Side-chain changes in a minibinder against sirohydrochlorin ferrochelatase

The target was sirohydrochlorin ferrochelatase, with the sequence: MKKRGVLVIAHGSSKKDWVKLVDQAMGQVQFDGPLVTSFLEMVEGRTILDGIQALESQGVQEMFVVPLFVSSGSTHIEEISYLLGLEENPTIEIDEQPFPIQAKLHLCSAMDDHPLINQIVIERTRELSTHPETEILLLVGHGSDLPGFQEKWEQGMANLALRTQQELGLSAASFATMHPDNLNRRVKDLSLKHRVLVLPLFLSEGYFTRKVIPSRLEGLEYVYTGKTFLPHTLIPRWVESVLQEKVDQLLKAPLV

The starting binder had the sequence: MSFIERLYEQLEELAKRDAKSGDPEKFLEEIKEVIEKIGLKSAKLQKEFKDIARYLAKKYFPDDEEIIDDIFEFVFFVLDDNDDVKGR

Co-folded model of the target and the binder:
């Protein structure tokens, strides 16, 4: 019988509160087996390789890998896939060799427009809204200037925006990105006639939600608190959901 | 304006506006020298620059943990999405 474990991969931050929020959420995940949270950068002693080694030292032979990333359009997803030996031909340049891994790996989906993630977006939007029929939602994500990656970002954000608009009865909903940088133009144009609700699509608070977004919108009228996905009880529920979806996918896979 | 010029200008604004203590002028002098010396033309050089920028932030803002984190997050964010490097 193969022992199963979960490797959660987040971006990382040098801010201890950022890491604590992630760890608190992962502590709420119900899974029958070990779960280790690891970080792509900035958290000494808790790298992806450290997490793999910790799970393998516990006898884990099969790992579900959960990327705590807002979008499948993140170049880090491709980087992670390459480093784990799941993608041999990345389209981006990666300055590392794949890790030595004994366990069998299953990469779960990023957040994107998952229904539980959309519920978080709906809740955060409702907190900003007062008269939805006259308001416009603008989701703000990292984005990408790279072909292929940009489309994945935009598709996920468009779906979240549309479903949130429909659920709350908003006048419109759309998105802006940091890359390409269109946040200022979009809010400037929209705020001429509407109250604009600005919601960051970020896992946790950081420099971009505290400083960059407000700075790019200086002098414009908009509604913004900077609240991110964390803390929220639906994040550990989302982890459980994508784990179950992967388990179900493996049980239904053709054997022939 | 070039990517390098924009990077430096945004770092200058961040360091001078947001630092609570430390020496933004010396930080910026050394950052400029590093950028000019190594360039940012490859993923390897960009990774080296991320490490150097964090080191210099710790050196010149030793009592301002927030500015150190903000500098590193800014550098990381801007470098991760540069088309001239990631697509080549």
């Amino acid at each position: 019988m193969k022992k199963r474990g979960v490797l959660v991969i987040a971006h990382g931050s040098s801010k201890k509160d950022w890491v604590k929020l992630v760890d608190q959420a992962m502590g709420q995940v119900q899974f029958d087996g070990p779960l280790v949270t690891s970080f792509l950068e900035m958290v000494e002693g808790r790298t992806i390789l450290d997490g793999i080694q910790a799970l393998e030292s516990q006898g884990v032979q099969e790992m579900f890998v959960v990327p705590l990333f807002v979008s499948s359009g993140s170049t880090h997803i491709e980087e992670i896939s390459y480093l784990l030996g799941l993608e041999e031909n990345p389209t981006i340049e990666i300055d590392e060799q794949p890790f030595p891994i004994q366990a069998k790996l299953h990469l779960c989906s990023a957040m994107d427009d998952h229904p539980l993630i959309n519920q978080i977006v709906i809740e955060r939007t409702r907190e900003l809204s007062t008269h939805p029929e006259t308001e416009i939602l603008l989701l703000v994500g990292h984005g990408s200037d790279l072909p292929g990656f940009q489309e994945k970002w935009e598709q996920g954000m468009a779906n979240l925006a549309l479903r949130t608009q429909q659920e709350l009865g908003l006048s419109a909903a759309s998105f802006a990105t940091m890359h390409p940088d269109n946040l200022n133009r979009r809010v400037k144009d929209l705020s001429l006639k509407h109250r604009v609700l600005v919601l960051p699509l970020f896992l946790s608070e950081g420099y971009f939600t505290r400083k960059v977004i407000p700075s790019r919108l200086e002098g414009l009228e908009y509604v913004y608190t900077g609240k991110t996905f964390l803390p929220h009880t639906l994040i550990p529920r989302w982890v459980e959901s994508v784990l179950q979806e992967k388990v179900d996918q493996l049980l239904k896979a053709p054997l022939v | 304006m070039s990517f390098i010029e924009r990077l430096y200008e945004q770092l200058e604004e961040l360091a001078k506006r947001d630092a609570k203590s430390g020496d933004p002028e010396k930080f910026l002098e050394e950052i400029k020298e590093v950028i000019e010396k190594i360039g940012l033309k490859s993923a390897k050089l960009q990774k080296e620059f991320k490490d150097i920028a964090r080191y210099l932030a710790k050196k010149y803002f030793p009592d301002d943990e927030e500015i150190i984190d903000d500098i590193f997050e800014f550098v990381f964010f801007v470098l991760d999405d540069n088309d001239d490097v990631k697509g080549r």

All structures and binding outcomes were predicted by computation, not measured in the laboratory.

The first design applied Glu73Asp+Lys86Glu to the starting binder, the initial template. Glu73, in the binder's fourth helix, lay against target Tyr207 and hydrogen-bonded to its backbone, while Lys86, in the terminal loop, bonded to target Thr75 and touched Leu146. The binder with these changes was predicted to be weaker than the template. It could not be placed reliably on the target, so contacts offered no explanation. A shorter reach at position 73 or the reversed charge at 86 could have been responsible.

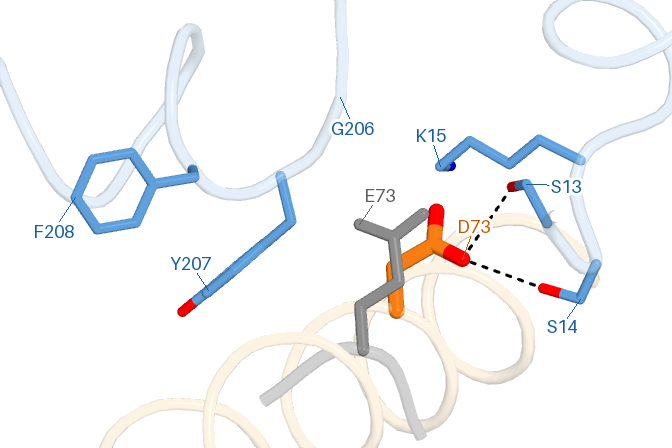
Glu73Asp is shown near target Gly206, Tyr207 and Phe208, with the old side chain gray, the new one orange and target residues blue. Only one of the repeated predictions is pictured each time, with dashes for its possible hydrogen bonds; the discussion ignores those that don't recur across predictions.

Asp81Asn+Asp83Arg replaced two acidic residues where the fourth helix met the loop. Asp81 touched target His142, Ser144 and His179; Asp83 bonded to the backbone of target Leu146 and lay against the similarly charged Asp145. The predicted effect on binding was strongly favorable, and this design became the template. Asn81 hydrogen-bonded to target Asp145 and His179, while Arg83 formed a salt bridge with target Glu79, bonded to Thr75 and the Glu93 backbone, and touched Ile92. Removing negative charge near an acidic surface probably helped, although the two contributions could not be separated.

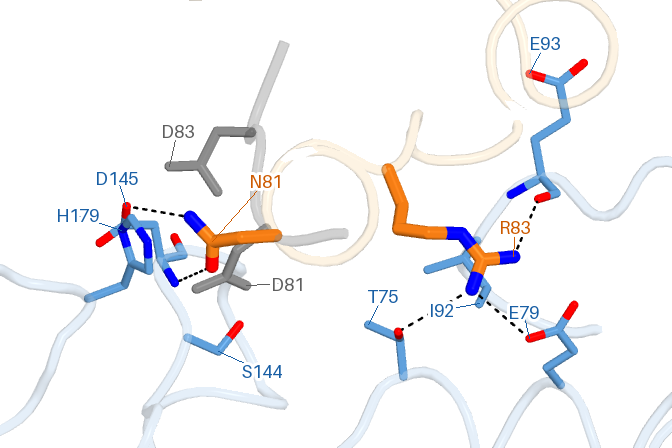
Asp81Asn+Asp83Arg is shown with target Thr75, Glu79, Asp145 and His179.

Asp69Gln+Phe77Trp enlarged two residues of the fourth helix. Asp69 contacted target Ser14 and Lys15, and Phe77 sat among target His142, Met178, His179 and Phe208. Under these changes, modelled affinity went down. Gln69 bonded to target Ser13 and Ser14, but Trp77 no longer touched target Met178. Binder Leu14 and Asp18 also lost target Tyr207 and Lys211 to other binder residues, suggesting that the added bulk had shifted the binder's seating.

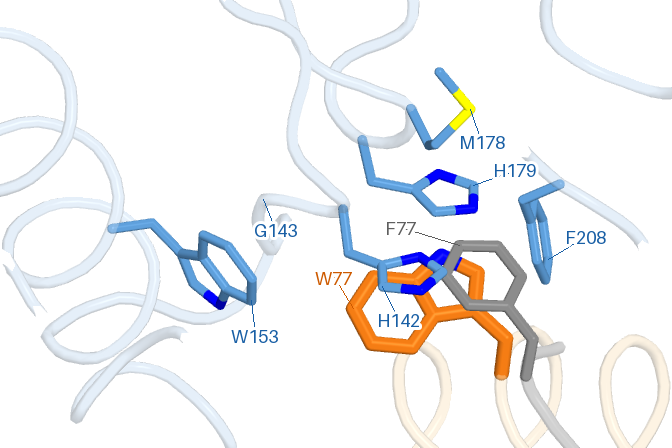
Phe77Trp is shown among target His142, Met178, His179 and Phe208.

Asp84Val altered a loop residue that shared a backbone hydrogen bond with target Glu93, bringing two negative charges together. In the prediction, making this change gave a binder that outperformed the template, and it was carried forward. Val84 kept the backbone bond and rested against target Glu93, probably preserving the pairing without the repulsion.

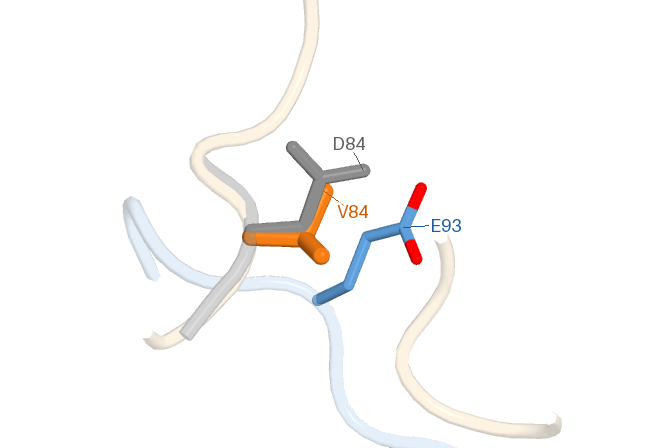
Asp84Val is shown beside target Glu93.

In Arg54Leu+Phe74Leu, the outgoing arginine, on the third helix, only grazed target Met42, and the phenylalanine leaned on target Tyr207. By the model's reckoning, this variant was a stronger binder, and it became the template. The leucines made much the same contacts, while binder Arg17 gained a hydrogen bond to target Tyr207. A smaller residue at 74 may have let that tyrosine settle better, but neither change was tested alone.

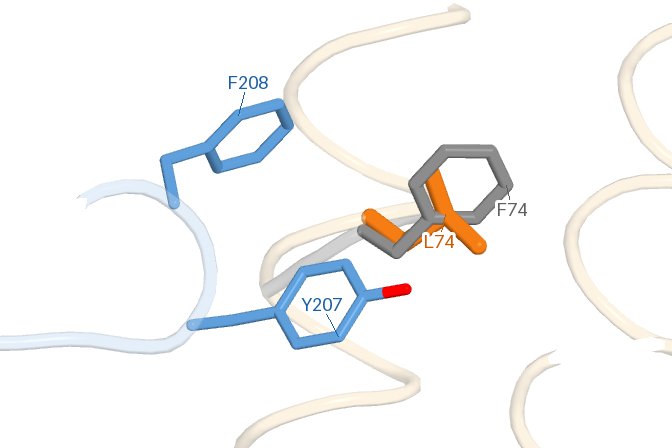
Phe74Leu is shown with target Tyr207 and Phe208.

Phe76Asn removed a ring that lay against target His11, Glu41 and His76. The computed change in binding was negligible, and the template stayed. Asn76 hydrogen-bonded to target His11, so a polar contact may have compensated for the lost packing.

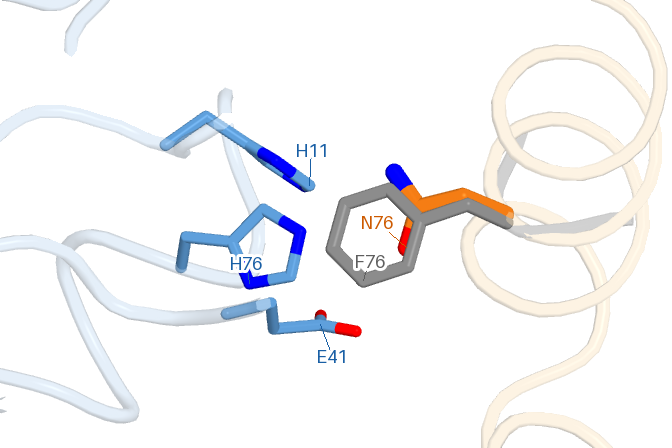
Phe76Asn is shown with target His11, Glu41 and His76.

Arg83Asn+Arg88Leu took two positive charges from the loop. Arg83 engaged target Thr75, Ile92 and Glu79, whereas Arg88 had no consistent partner. The resulting binder was predicted to be weaker than the template. Asn83 retained target Thr75 and Ile92 and added Leu146, but lacked the salt bridge to Glu79. The combined loss of charge near an acidic region might have mattered, though the decline could not be assigned to that bridge.

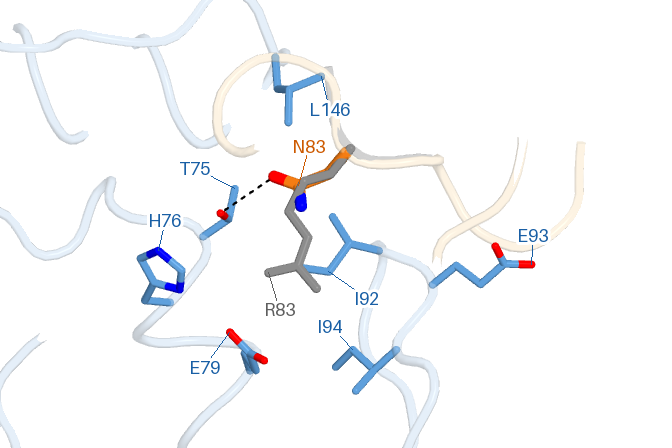
Arg83Asn is shown with target Thr75, Glu79, Ile92 and Leu146.

Leu74Phe+Asn81Val restored the ring beside target Tyr207 and replaced the amide that bonded to target Asp145 and His179. The modelled effect on binding was detrimental. Phe74 still met the tyrosine, while Val81 merely touched target His179. The hydrogen bonds from binder Arg17 to target Tyr207 and from binder Asp80 to target His76 disappeared. A branched, nonpolar residue may have fitted the polar site poorly, and the reversion at 74 may also have contributed.

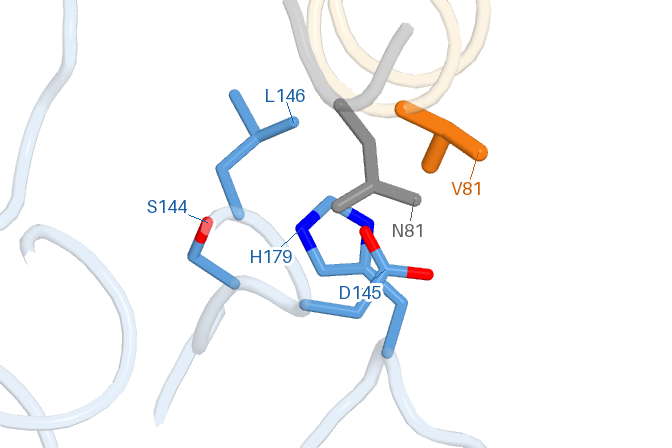
Asn81Val is shown with target Ser144, Asp145, Leu146 and His179.

Leu54Gln+Arg83Val altered the marginal contact with target Met42 and the arginine that engaged target Thr75, Ile92 and Glu79. Under this pair, predicted affinity held steady, and the template was retained. Gln54 remained peripheral, and Val83 lay against target Thr75 and Ile92 without a salt bridge. The bridge therefore appeared dispensable here, perhaps offset by nonpolar packing and a new bond from binder Lys86 to the backbone of target Pro90.

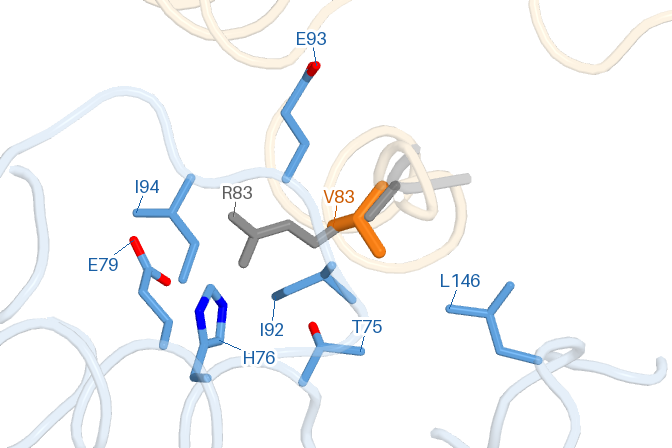
Arg83Val is shown with target Thr75, Glu79 and Ile92.

Phe77Lys put a flexible, charged side chain where a ring had touched target His142, Met178, His179 and Phe208. With this change in place, the template was matched in computed binding, but not replaced. Lys77 still contacted target His142 and Phe208, suggesting that its hydrocarbon stem could stand in for part of the ring.

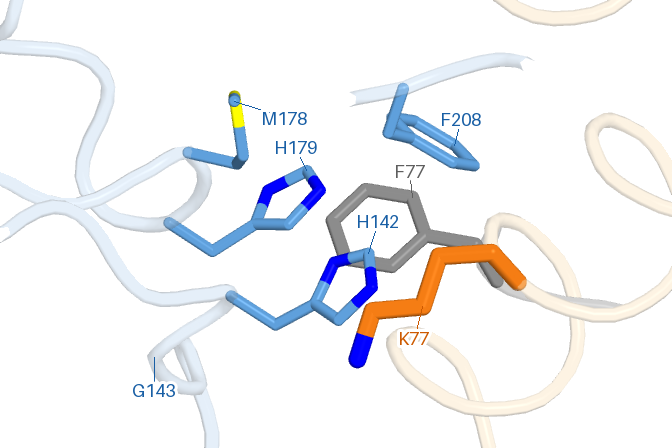
Phe77Lys is shown among target His142, Met178, His179 and Phe208.

Asp69Asn neutralized a residue that hydrogen-bonded to target Ser13 and Ser14 and touched Lys15. The model rated the variant about as good a binder as the template, which was kept. Asn69 lost a bond to the target Ser14 backbone but still bonded to both serines, so this site seemed to depend little on negative charge.

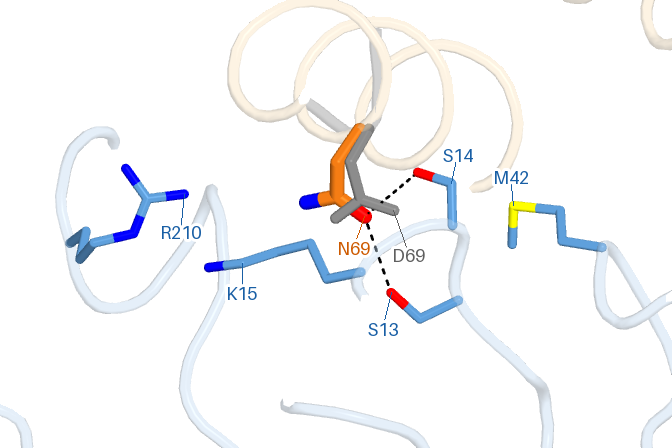
Asp69Asn is shown with target Ser13, Ser14 and Lys15.

Phe72Met+Asn81Ala replaced a ring resting on target Glu41 and Met42, together with the amide bonded to target Asp145 and His179. No appreciable change in binding was predicted, and the template stood. Met72 only brushed target Met42, and Ala81 touched target His179 without hydrogen bonding. New contacts from binder Leu54 to target Met42 and binder Leu74 to target Phe208 may have made up the difference.

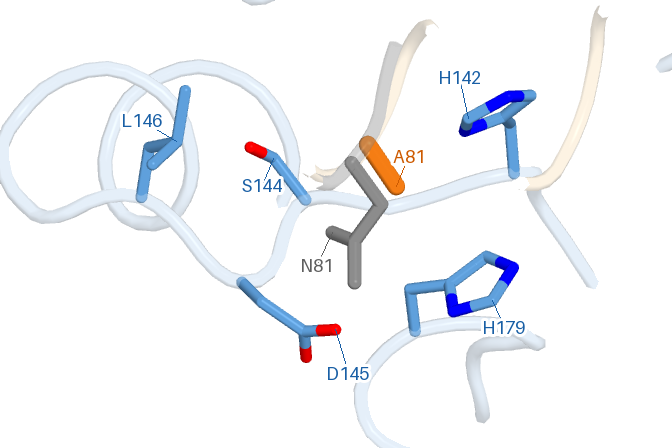
Asn81Ala is shown with target His142, Asp145 and His179.

Asn81Leu+Lys86Trp changed the same amide and a loop lysine that lay along target Thr91, Ile92 and Glu93, pairing backbones with Thr91. The binder carrying both was predicted to be weaker than the template. Trp86 kept those contacts and added a bond to the target Ile92 backbone. Leu81 touched target Asp145 and His179 without bonding to them, and binder Asp80 lost its bond to target His76, making position 81 the likelier cause.

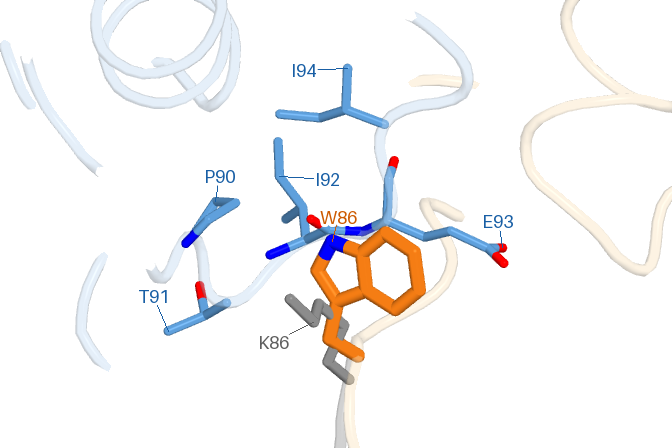
Lys86Trp is shown along target Pro90, Thr91, Ile92, Glu93 and Ile94.

Asn81Leu alone again replaced the hydrogen-bonding partner of target Asp145 and His179. Its effect on predicted binding was unfavorable, so the leucine needed no accompanying change to do harm. Leu81 touched only target His179, and binder Arg17 and Asp80 lost their bonds to target Tyr207 and His76. Since alanine had been tolerated, albeit in a pair, the likely problem was nonpolar bulk in a polar site more than the missing amide.

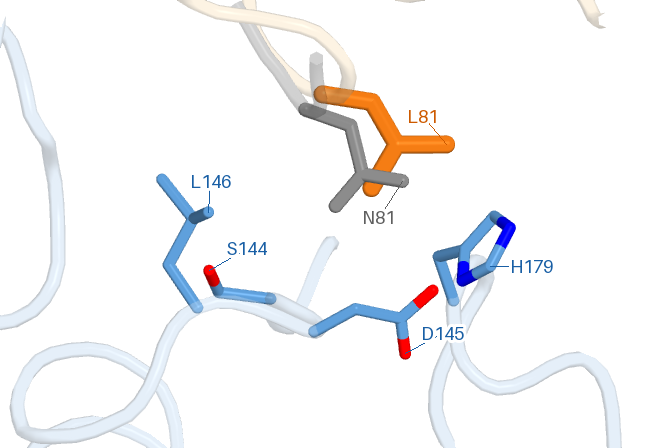
Asn81Leu is shown with target Ser144, Asp145, Leu146 and His179.

Phe72Trp enlarged the ring that rested on target Glu41 and Met42. Under this change, expected affinity stayed about level, and the template was kept. Trp72 contacted only target Met42, consistent with a position that accepted different large, nonpolar side chains.

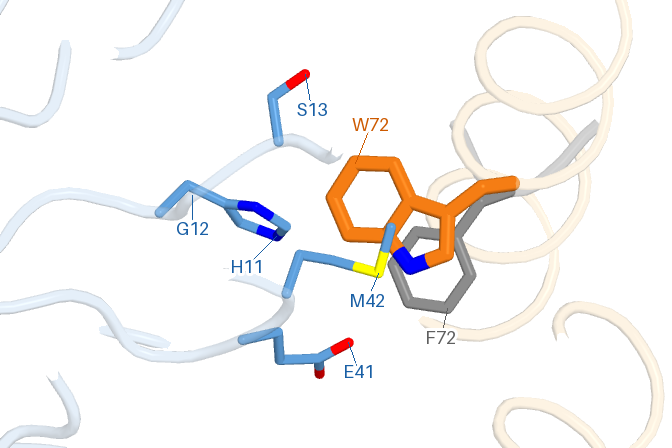
Phe72Trp is shown with target His11, Glu41 and Met42.

The best design overall carried Arg54Leu+Phe74Leu+Asp81Asn+Asp83Arg+Asp84Val. It was predicted to bind far better than the starting binder, and its interface was modelled with confidence.

Its sequence was: MSFIERLYEQLEELAKRDAKSGDPEKFLEEIKEVIEKIGLKSAKLQKEFKDIALYLAKKYFPDDEEIIDDIFELVFFVLDNNRVVKGR

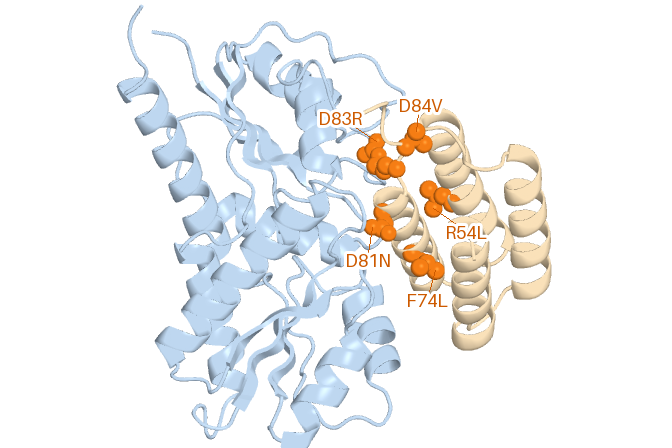
The whole final complex is shown with the target pale blue, the binder pale orange and side chains that differ from the start as orange spheres.

The predictions favored an interface carried by the binder's fourth helix and terminal loop, with no acidic side chains at positions 81, 83 and 84, near target Asp145, Glu79 and Glu93. Position 81 was best served by a compact residue such as the hydrogen-bonding asparagine, with alanine tolerated in a paired change. Arginine or, in another pair, valine served at 83, and valine suited 84. Around target Tyr207, the favored arrangement combined binder Glu73, bonded to the backbone, with Leu74 and the first-helix residues Leu14 and Arg17. Position 69 accepted a short hydrogen-bonding side chain, charged or not, and the phenylalanines at 72, 76 and 77 could each be replaced without evident cost or gain.

The predictions argued most directly against leucine at binder position 81. With less certainty, because the changes came in pairs, they also disfavored valine there, shortening Glu73 while making 86 acidic, enlarging 69 and 77 together, and removing both Arg83 and Arg88.